# Reading a nanobody interface with a PIN domain protein, one substitution at a time

The target is a bacterial PIN domain-containing protein, and the sequence used here may be just one domain of it. The binding site is largely helical, with some loop residues, and mixes acidic side chains with hydrophobic and basic ones.

Target sequence: MRVVLDTNILFSALISPHGAPDRIYRAWRTARFEIVTSLVQLDEIRRASRYPKLQAVLQPAKVGTMLNNLQRAIVLERLTIEHEADDPDDAFLLAMALAGDADYLVTGDRRAGLLQRGHIGRTRIVTPAIFCAEAL

The binder is a 118-residue nanobody (VHH), which starts as: EVQLVESGGGLVQPGRSLTLSCAASGFTSDIIISGWYRQAPGKQRELVAAIKFDATYYADSVKGRFTISRDNAKNSIYLQMNSLRPEDTALYYCAARTIENLDKINYWGQGTQVTVSS

Structure prediction before any mutation:
């Protein structure tokens, strides 16, 4: 099973224990599914780890461990953007899901445009809670 | 205090070129300038081009004519607009978000007018 996680879901897992994002991250750490990531997403996470305001809530050691583990996931080196979206970050997430042949794209409630789409190709677009209920 | 400043707009004849630039003043490394939007009078805002690190997106109406690029040292993005058409006439503006809140656009520029007419 291949899953794209929105960057905010990865951050939420590190900030708040015991929620759906944390449960998803722990299930990934125990090899319950495969993550599809990209050089774009890795650079985004790496950039966030250097920002002082975020270091107060994103523990550097945990971010470093997450980055190391993501290097061993399915890492997409190039993205082709074929679907329009009003938000460019949605277009990049859809591109990751398509190029990685993902079963799920997991995103938060604030991406209602993606959630309203419901799917792209064979990829289902779901919240963390729905992913936990269906796949864990 | 962060402000997005666009420049490079103007009045040009069809077939000509313009280069737009967008820079963040008050500069911090937590600002991600996401892309270029345009809005013509009486029409909905549309995303024209976006760049996220080395990945690019273009609206179908501008593919092959417009090129987005980034200069990380200047914290700036650019839009090279070639083969301009009257239908490209619009207020062009850039948008940015913070790394703290990737779910929404936090900053919008005031815009630069592009007018393509003979």
């Amino acid at each position: 099973m291949r899953v794209v996680l929105d960057t905010n879901i990865l951050f939420s897992a590190l900030i708040s224990p015991h929620g759906a994002p944390d449960r998803i991250y722990r299930a990934w750490r125990t090899a319950r599914f495969e993550i599809v990531t990209s050089l774009v997403q890795l650079d985004e996470i790496r950039r966030a780890s250097r920002y002082p305001k975020l270091q107060a809530v994103l523990q550097p050691a945990k971010v470093g461990t997450m980055l190391n583990n993501l290097q061993r996931a399915i890492v997409l080196e190039r993205l082709t953007i074929e679907h329009e979206a009003d938000d460019p970050d949605d277009a990049f997430l859809l591109a990751m899901a398509l190029a990685g042949d993902a079963d799920y794209l997991v995103t938060g409630d604030r991406r209602a445009g993606l959630l309203q789409r419901g799917h792209i190709g064979r990829t289902r677009i779901v919240t963390p809670a729905i992913f936990c209920a269906e796949a864990l | 205090e962060v402000q997005l400043v666009e420049s490079g707009g103007g009045l040009v004849q069809p077939g000509r070129s313009l280069t737009l630039s967008c820079a963040a003043s008050g500069f911090t490394s937590d600002i991600i300038i996401s892309g270029w939007y345009r809005q013509a009078p009486g029409k909905q805002r549309e995303l024209v081009a976006a760049i996220k690190f080395d990945a690019t997106y273009y609206a179908d109406s501008v593919k092959g004519r417009f090129t987005i690029s980034r200069d990380n040292a200047k914290n700036s993005i650019y839009l090279q607009m070639n083969s301009l058409r009257p239908e490209d006439t619009a207020l062009y503006y850039c948008a940015a978000r913070t790394i703290e809140n990737l779910d929404k656009i936090n900053y919008w520029g005031q815009g630069t007018q592009v007018t393509v007419s003979s």

All structures and binding changes described here come from computation, not from measurement. Residues are numbered sequentially along each chain, not by an antibody scheme. Each step makes one substitution in the working design, meaning the best design so far, and is judged against it.

## Step 1: Tyr57→Val

Introduced into this binder, Tyr57→Val is a predicted setback for binding. In CDR2, Tyr57 rests against the target's Ile81 and Glu84. The valine variant yields no reliable bound structure, so its contacts are unknown, but a short, branched side chain plausibly cannot span the surface that the ring covers. Tyr57 stays.

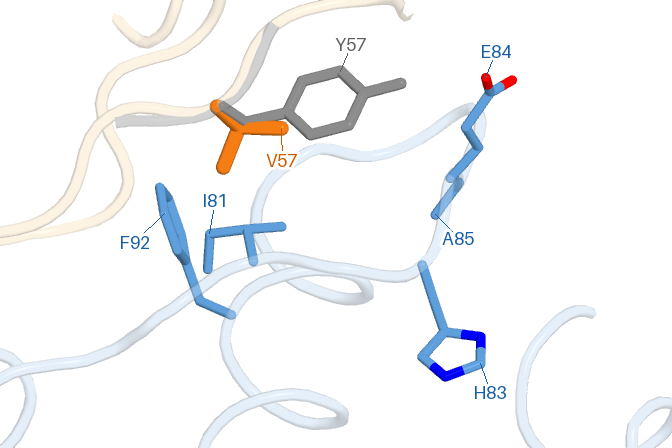
Tyr57→Val overlaid on the earlier pose, with the old side chain in gray, the new one in orange, and target residues including Ile81, Glu84 and Phe92 in blue. The close-ups each come from a single predicted structure, whose polar contacts are dashed; the text follows the consensus of the predictions, so the two can differ.

## Step 2: Ala55→Val

Ala55→Val makes predicted binding weaker. Ala55, also in CDR2, sets its methyl group against the target's Phe92. Valine is more hydrophobic, but its two extra methyl groups need room close to the backbone. Crowding is a reasonable guess, though the variant cannot be placed on the target with confidence. Alanine is kept.

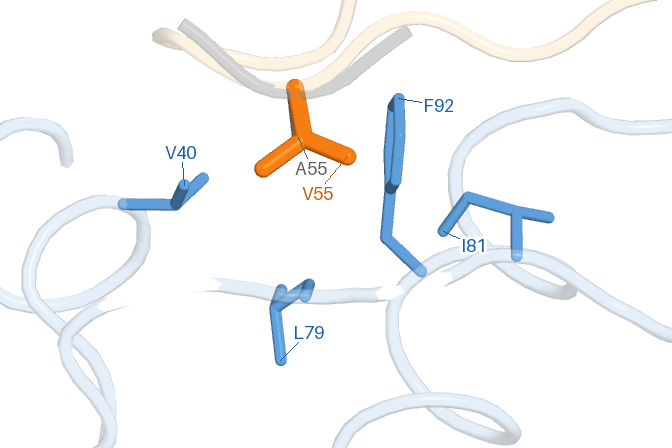
Ala55→Val overlaid on the earlier pose, near target Val40, Leu79, Ile81 and Phe92.

## Step 3: Asn101→Gly

Asn101→Gly greatly strengthens modelled binding to the target. Neither residue does much directly: in CDR3, Asn101 only grazes target Arg110, and Gly101 just brushes target Ala48, Tyr51 and Leu54.

The larger changes are elsewhere. Binder Leu102 moves from target Glu44 to Leu54, a more natural partner for a hydrophobic side chain, while binder Ile99 lets go of target Tyr51 and Leu54. In CDR1, Asp30 gains a salt bridge to target Arg47, and Ile33 meets target Pro88. Glycine allows backbone angles that other residues resist, so it probably lets the loop settle differently. Gly101 joins the working design.

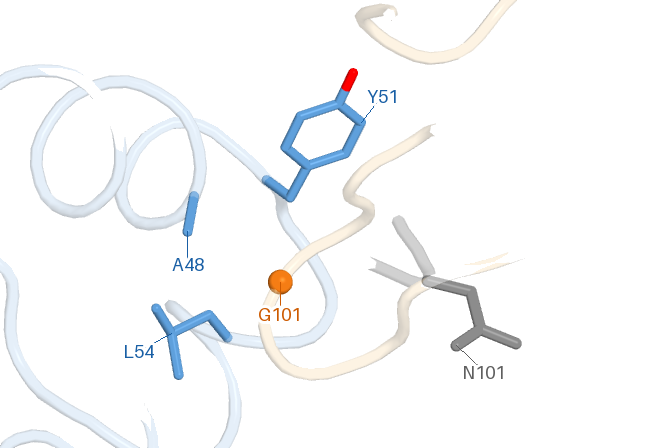
Asn101→Gly with the old binder overlaid on the new pose, beside target Ala48, Tyr51 and Leu54.

## Step 4: Tyr57→Leu

In this working design, Tyr57→Leu is a setback for computed binding. The tyrosine now lies against target Ile81, Glu84 and Ala91. Leucine keeps Ile81 and Ala91 and adds the target's Pro88 and Phe92, but loses Glu84. Extra hydrophobic neighbours do not compensate, which suggests that this partly polar patch prefers a flat ring with a polar tip. Tyr57 stays.

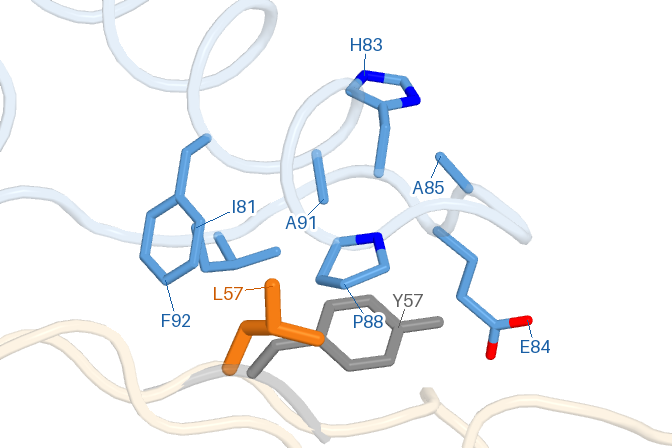
Tyr57→Leu among target Ile81, Glu84, Pro88, Ala91 and Phe92.

## Step 5: Asp30→Gly

Asp30→Gly makes essentially no difference to predicted binding. Asp30 leans on target Arg47, forms a salt bridge with it, and has a backbone hydrogen bond to target Tyr51. Glycine retains only a glancing contact with Arg47. Binder Ile31 gains a backbone hydrogen bond to that arginine, while binder Leu102 leaves target Leu54.

The salt bridge thus looks dispensable, perhaps because the new hydrogen bond offsets it or because water competes well for both charges. With nothing gained, the working design keeps Asp30.

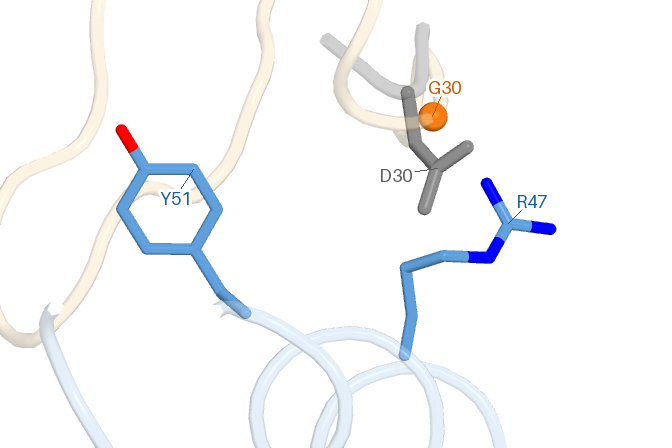
Asp30→Gly next to target Arg47 and Tyr51.

## Step 6: Ile31→Trp

Ile31→Trp is predicted to weaken binding to the target sharply. In CDR1, Ile31 only skims target Arg47. Tryptophan finds no stable contact at all, and binder Leu102 loses target Leu54. These contacts hardly explain so large a drop, though the bulky indole may disturb the binder's own loops. Ile31 is retained.

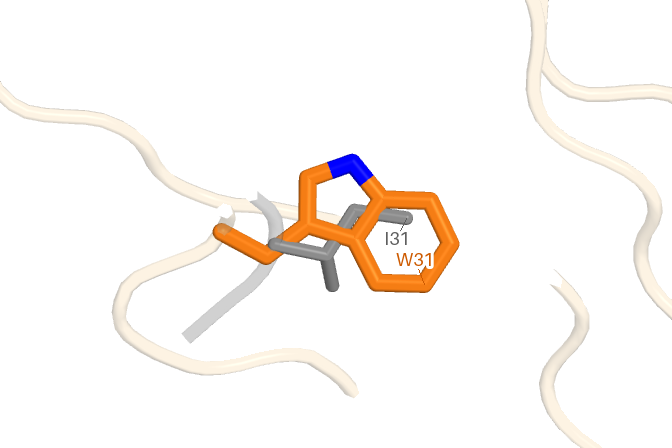
Ile31→Trp, with no target residue near enough to be drawn.

## Step 7: Glu100→Asp

Placed in CDR3, Glu100→Asp is a major setback for predicted binding. Glu100 lies along target Tyr51, whereas aspartate, one methylene shorter, sits against target Leu54.

The effects spread. Binder Tyr37 gains a hydrogen bond to the backbone of target Asp86, and binder Ile99 regains target Tyr51. However, the salt bridges from binder Asp30 to target Arg47 and from binder Arg97 to target Asp87 disappear, as does the contact of binder Ile33 with target Pro88. Since the charge is unchanged, side-chain length or loop shape is the likely cause. Glu100 stays.

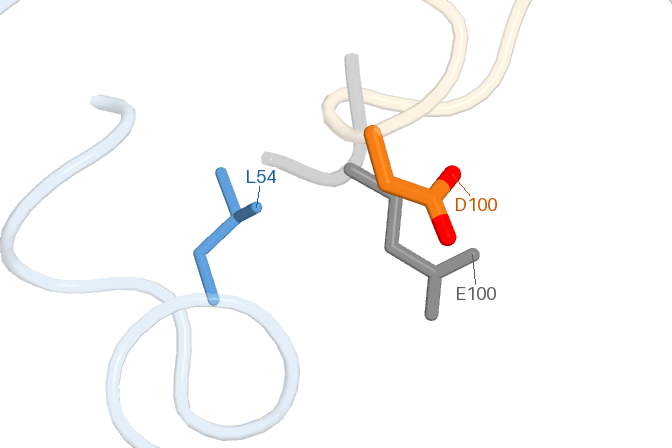
Glu100→Asp with the old binder overlaid on the new pose, beside target Leu54.

## Step 8: Glu100→Met

Glu100→Met makes computed binding much weaker. Methionine has roughly the reach that glutamate uses to meet target Tyr51, but no charge. No trustworthy pose emerges, so there are no new contacts to examine. Together with the aspartate result, this suggests that the position needs both length and a carboxylate. The substitution is dropped.

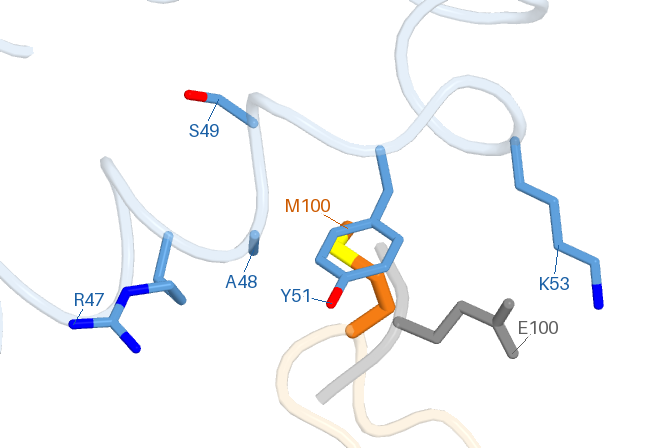
Glu100→Met overlaid on the earlier pose, near target Arg47, Ala48, Tyr51 and Lys53.

## Step 9: Ile33→Tyr

Ile33→Tyr greatly weakens modelled binding to the target. Both side chains reach target Pro88 from CDR1, but with tyrosine the binder shifts position. Binder Asp30 loses its salt bridge to target Arg47, binder Tyr57 leaves target Ala91, and framework Asp60 loses a backbone hydrogen bond to target Glu84. The larger ring seems to act as a wedge, keeping its own contact at the expense of distant ones. Ile33 is kept.

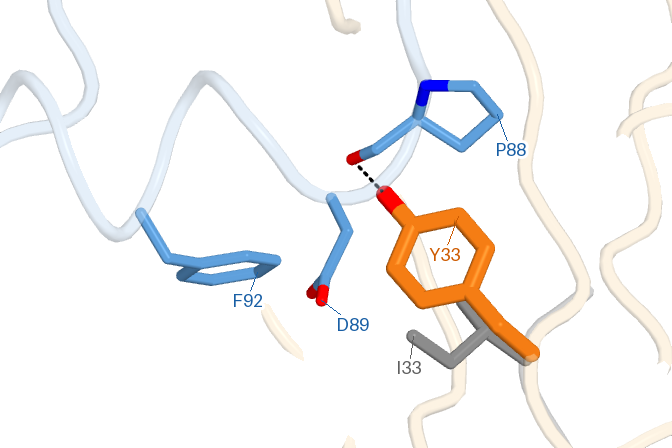
Ile33→Tyr with the old binder overlaid on the new pose, by target Pro88, Asp89 and Phe92.

## Step 10: Asp30→Arg

Introduced into the working design, Asp30→Arg is a predicted improvement for binding. The charge reversal gives up the salt bridge with target Arg47, and the arginine rests on target Tyr51 instead. Binder Ser29 and Ile31 both gain backbone hydrogen bonds to Arg47, although binder Phe53 loses target Val40.

A long side chain can cover an aromatic surface well, and the CDR1 backbone apparently satisfies the target's arginine without an acidic partner. Arg30 is carried forward.

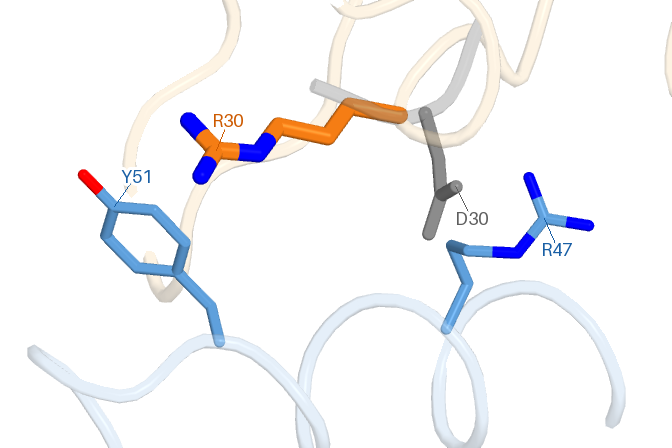
Asp30→Arg alongside target Arg47 and Tyr51.

## Step 11: Ile99→Tyr

Ile99→Tyr makes predicted binding stronger. In CDR3, Ile99 contacts target Glu44, Arg47 and Ala48. Tyrosine keeps Glu44 and Ala48, trades Arg47 for the target's Phe11 and Tyr51, and hydrogen bonds to Glu44. A ring carrying a donor group seems well matched to a spot that has both aromatic walls and a carboxylate.

Elsewhere, binder Arg30 gains a backbone hydrogen bond to target Tyr51, binder Lys52 settles against target Glu44, and binder Tyr57 hydrogen bonds to the backbone of target Ala85. Binder Ser29 loses its bond to Arg47, and binder Glu100 leaves Tyr51. Tyr99 enters the working design.

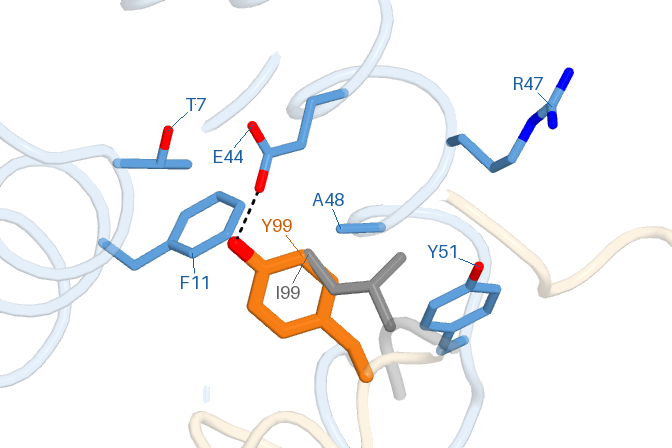
Ile99→Tyr among target Phe11, Glu44, Arg47, Ala48 and Tyr51.

## Step 12: Tyr57→Leu

With Arg30 and Tyr99 now in the binder, Tyr57→Leu severely weakens computed binding to the target. Leucine still touches target Ile81, Ala91 and Phe92, but it loses Glu84 and has no hydroxyl to offer the Ala85 backbone. Binder Ile32, Ala50 and Asp60 also lose their packing against target Arg47, Pro88 and Glu84, respectively. The penalty exceeds that of step 4, possibly because tyrosine now has a hydrogen bond to lose. Tyr57 stays.

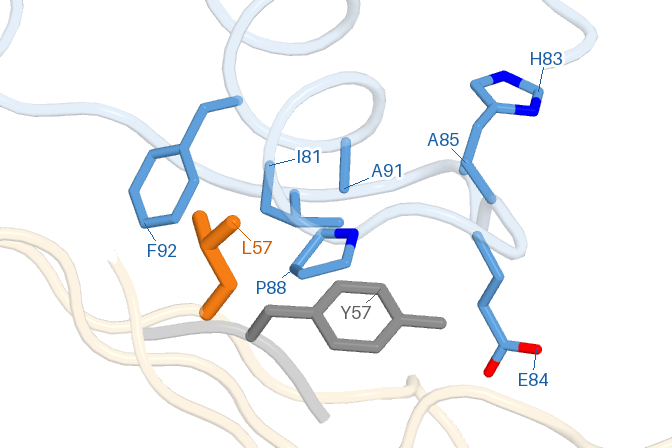
Tyr57→Leu near target Ile81, Glu84, Ala85, Ala91 and Phe92.

## Step 13: Lys104→Ser

In this binder, Lys104→Ser is a large setback for modelled binding. From CDR3, Lys104 forms salt bridges with target Glu44 and Asp89, despite lying near the target's positive Arg111. Serine is short and neutral and makes no lasting contact, and binder Tyr99 loses target Phe11. Bridging the two acids apparently outweighs the nearby repulsion. Lys104 is retained.

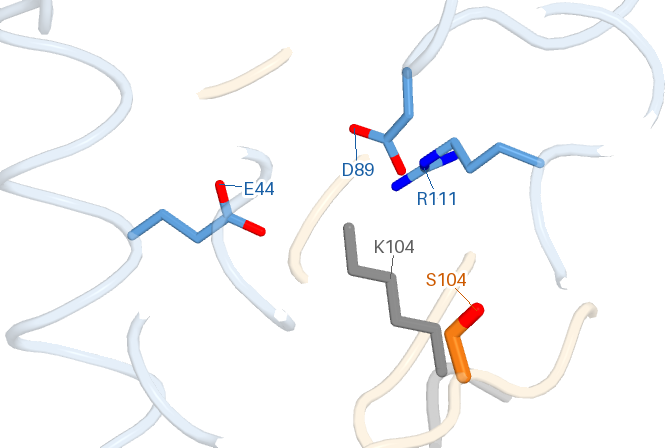
Lys104→Ser facing target Glu44, Asp89 and Arg111.

## Step 14: Tyr99→Trp

Tyr99→Trp makes predicted binding about the same. Tryptophan preserves the contacts with target Phe11, Glu44 and Ala48 and the hydrogen bond to Glu44, while exchanging target Tyr51 for Thr7 and Asn8. The shared features, an aromatic surface and a hydrogen bond donor, probably matter more than ring size. The working design keeps Tyr99.

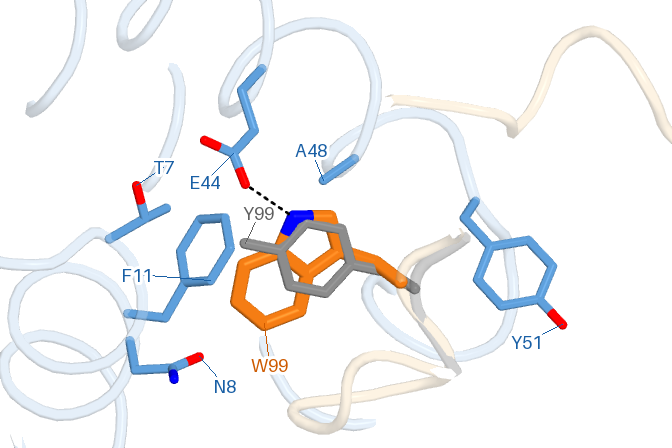
Tyr99→Trp among target Thr7, Asn8, Phe11, Glu44, Ala48 and Tyr51.

## Step 15: Phe53→Glu

Phe53→Glu is expected to weaken binding to the target substantially. In CDR2, Phe53 lies across target Asp43, Glu44 and Arg47. Glutamate touches target Val40 and Asp43 and forms a salt bridge with Arg47, but it also puts a negative charge beside Asp43.

CDR1 changes too. Binder Ile31 and Ile32 lose their holds on Arg47, while binder Arg30 loses its hydrogen bond to target Tyr51 and moves against the like-charged Arg47. One new salt bridge seems a poor return for lost ring packing and added repulsion. Phe53 stays.

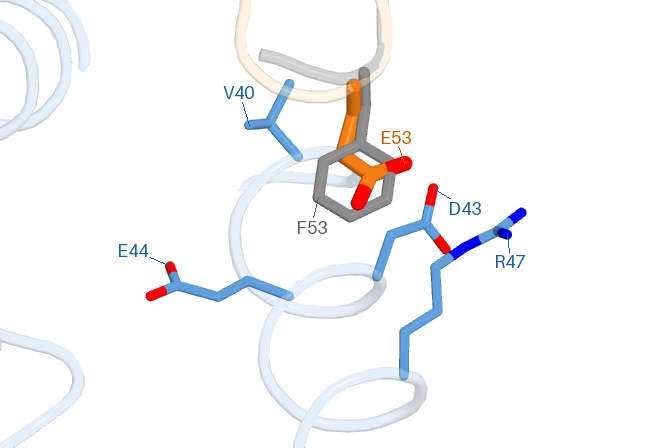
Phe53→Glu against target Val40, Asp43, Glu44 and Arg47.

## Step 16: Arg30→Phe

Introduced into CDR1, Arg30→Phe is a roughly neutral change for predicted binding. Arginine's packing and backbone hydrogen bond with target Tyr51 give way to ring contacts with target Arg47 and Ala48. Binder Ser29, Ile33 and Phe53 pick up target Tyr51, Phe92 and Val40, respectively. Meanwhile, binder Ile31 and Ile32 release Arg47, and binder Lys52 loses its packing against target Glu44.

These trades appear to cancel, suggesting that position 30 benefits from bulk more than from positive charge. Arg30 is kept.

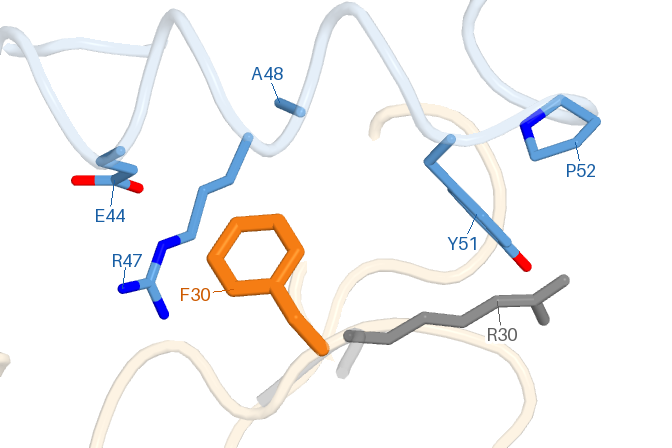
Arg30→Phe near target Arg47, Ala48, Tyr51 and Pro52.

## The resulting design: Asp30→Arg + Ile99→Tyr + Asn101→Gly

The best design overall carries these three substitutions. It is predicted to bind far better than the starting nanobody, and its interface is modelled with confidence.

Final sequence: EVQLVESGGGLVQPGRSLTLSCAASGFTSRIIISGWYRQAPGKQRELVAAIKFDATYYADSVKGRFTISRDNAKNSIYLQMNSLRPEDTALYYCAARTYEGLDKINYWGQGTQVTVSS

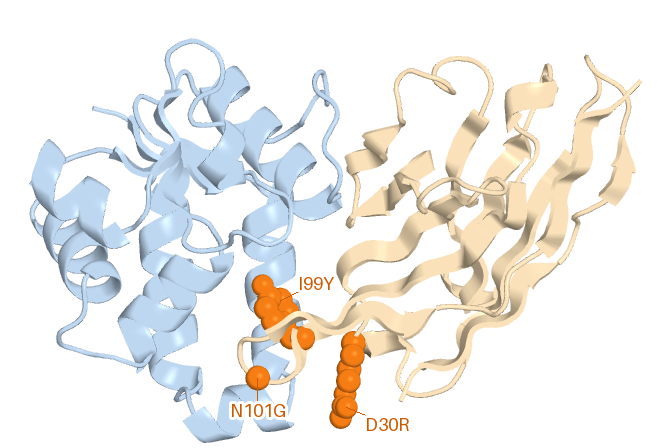
The whole final complex, with the target in pale blue, the binder in pale orange, and the side chains that differ from the start as orange spheres.

## What this target wants from a binder

The predictions favor positive charge facing the target's Glu44, Asp87 and Asp89. Binder Lys52, Arg97 and Lys104 supply it, although only Lys104 is tested by substitution.

Around these charges, they favor aromatic binder residues: phenylalanine at 53, tyrosine at 57, and a ring with a hydrogen bond donor at 99, either tyrosine or tryptophan. In CDR3, glycine at 101 and glutamate at 100 do best, probably by shaping the loop. Binder position 30 is more tolerant, with a preference for a large side chain such as arginine or phenylalanine near target Arg47 and Tyr51.

They argue against adding bulk at binder positions 31, 33 and 55, replacing Tyr57 with an aliphatic residue, shortening or neutralizing Glu100, or removing the long, charged side chain of Lys104. Nor do they reward pairing target Arg47 with an acid: aspartate at binder position 30 is dispensable, and glutamate at 53 is strongly disfavored.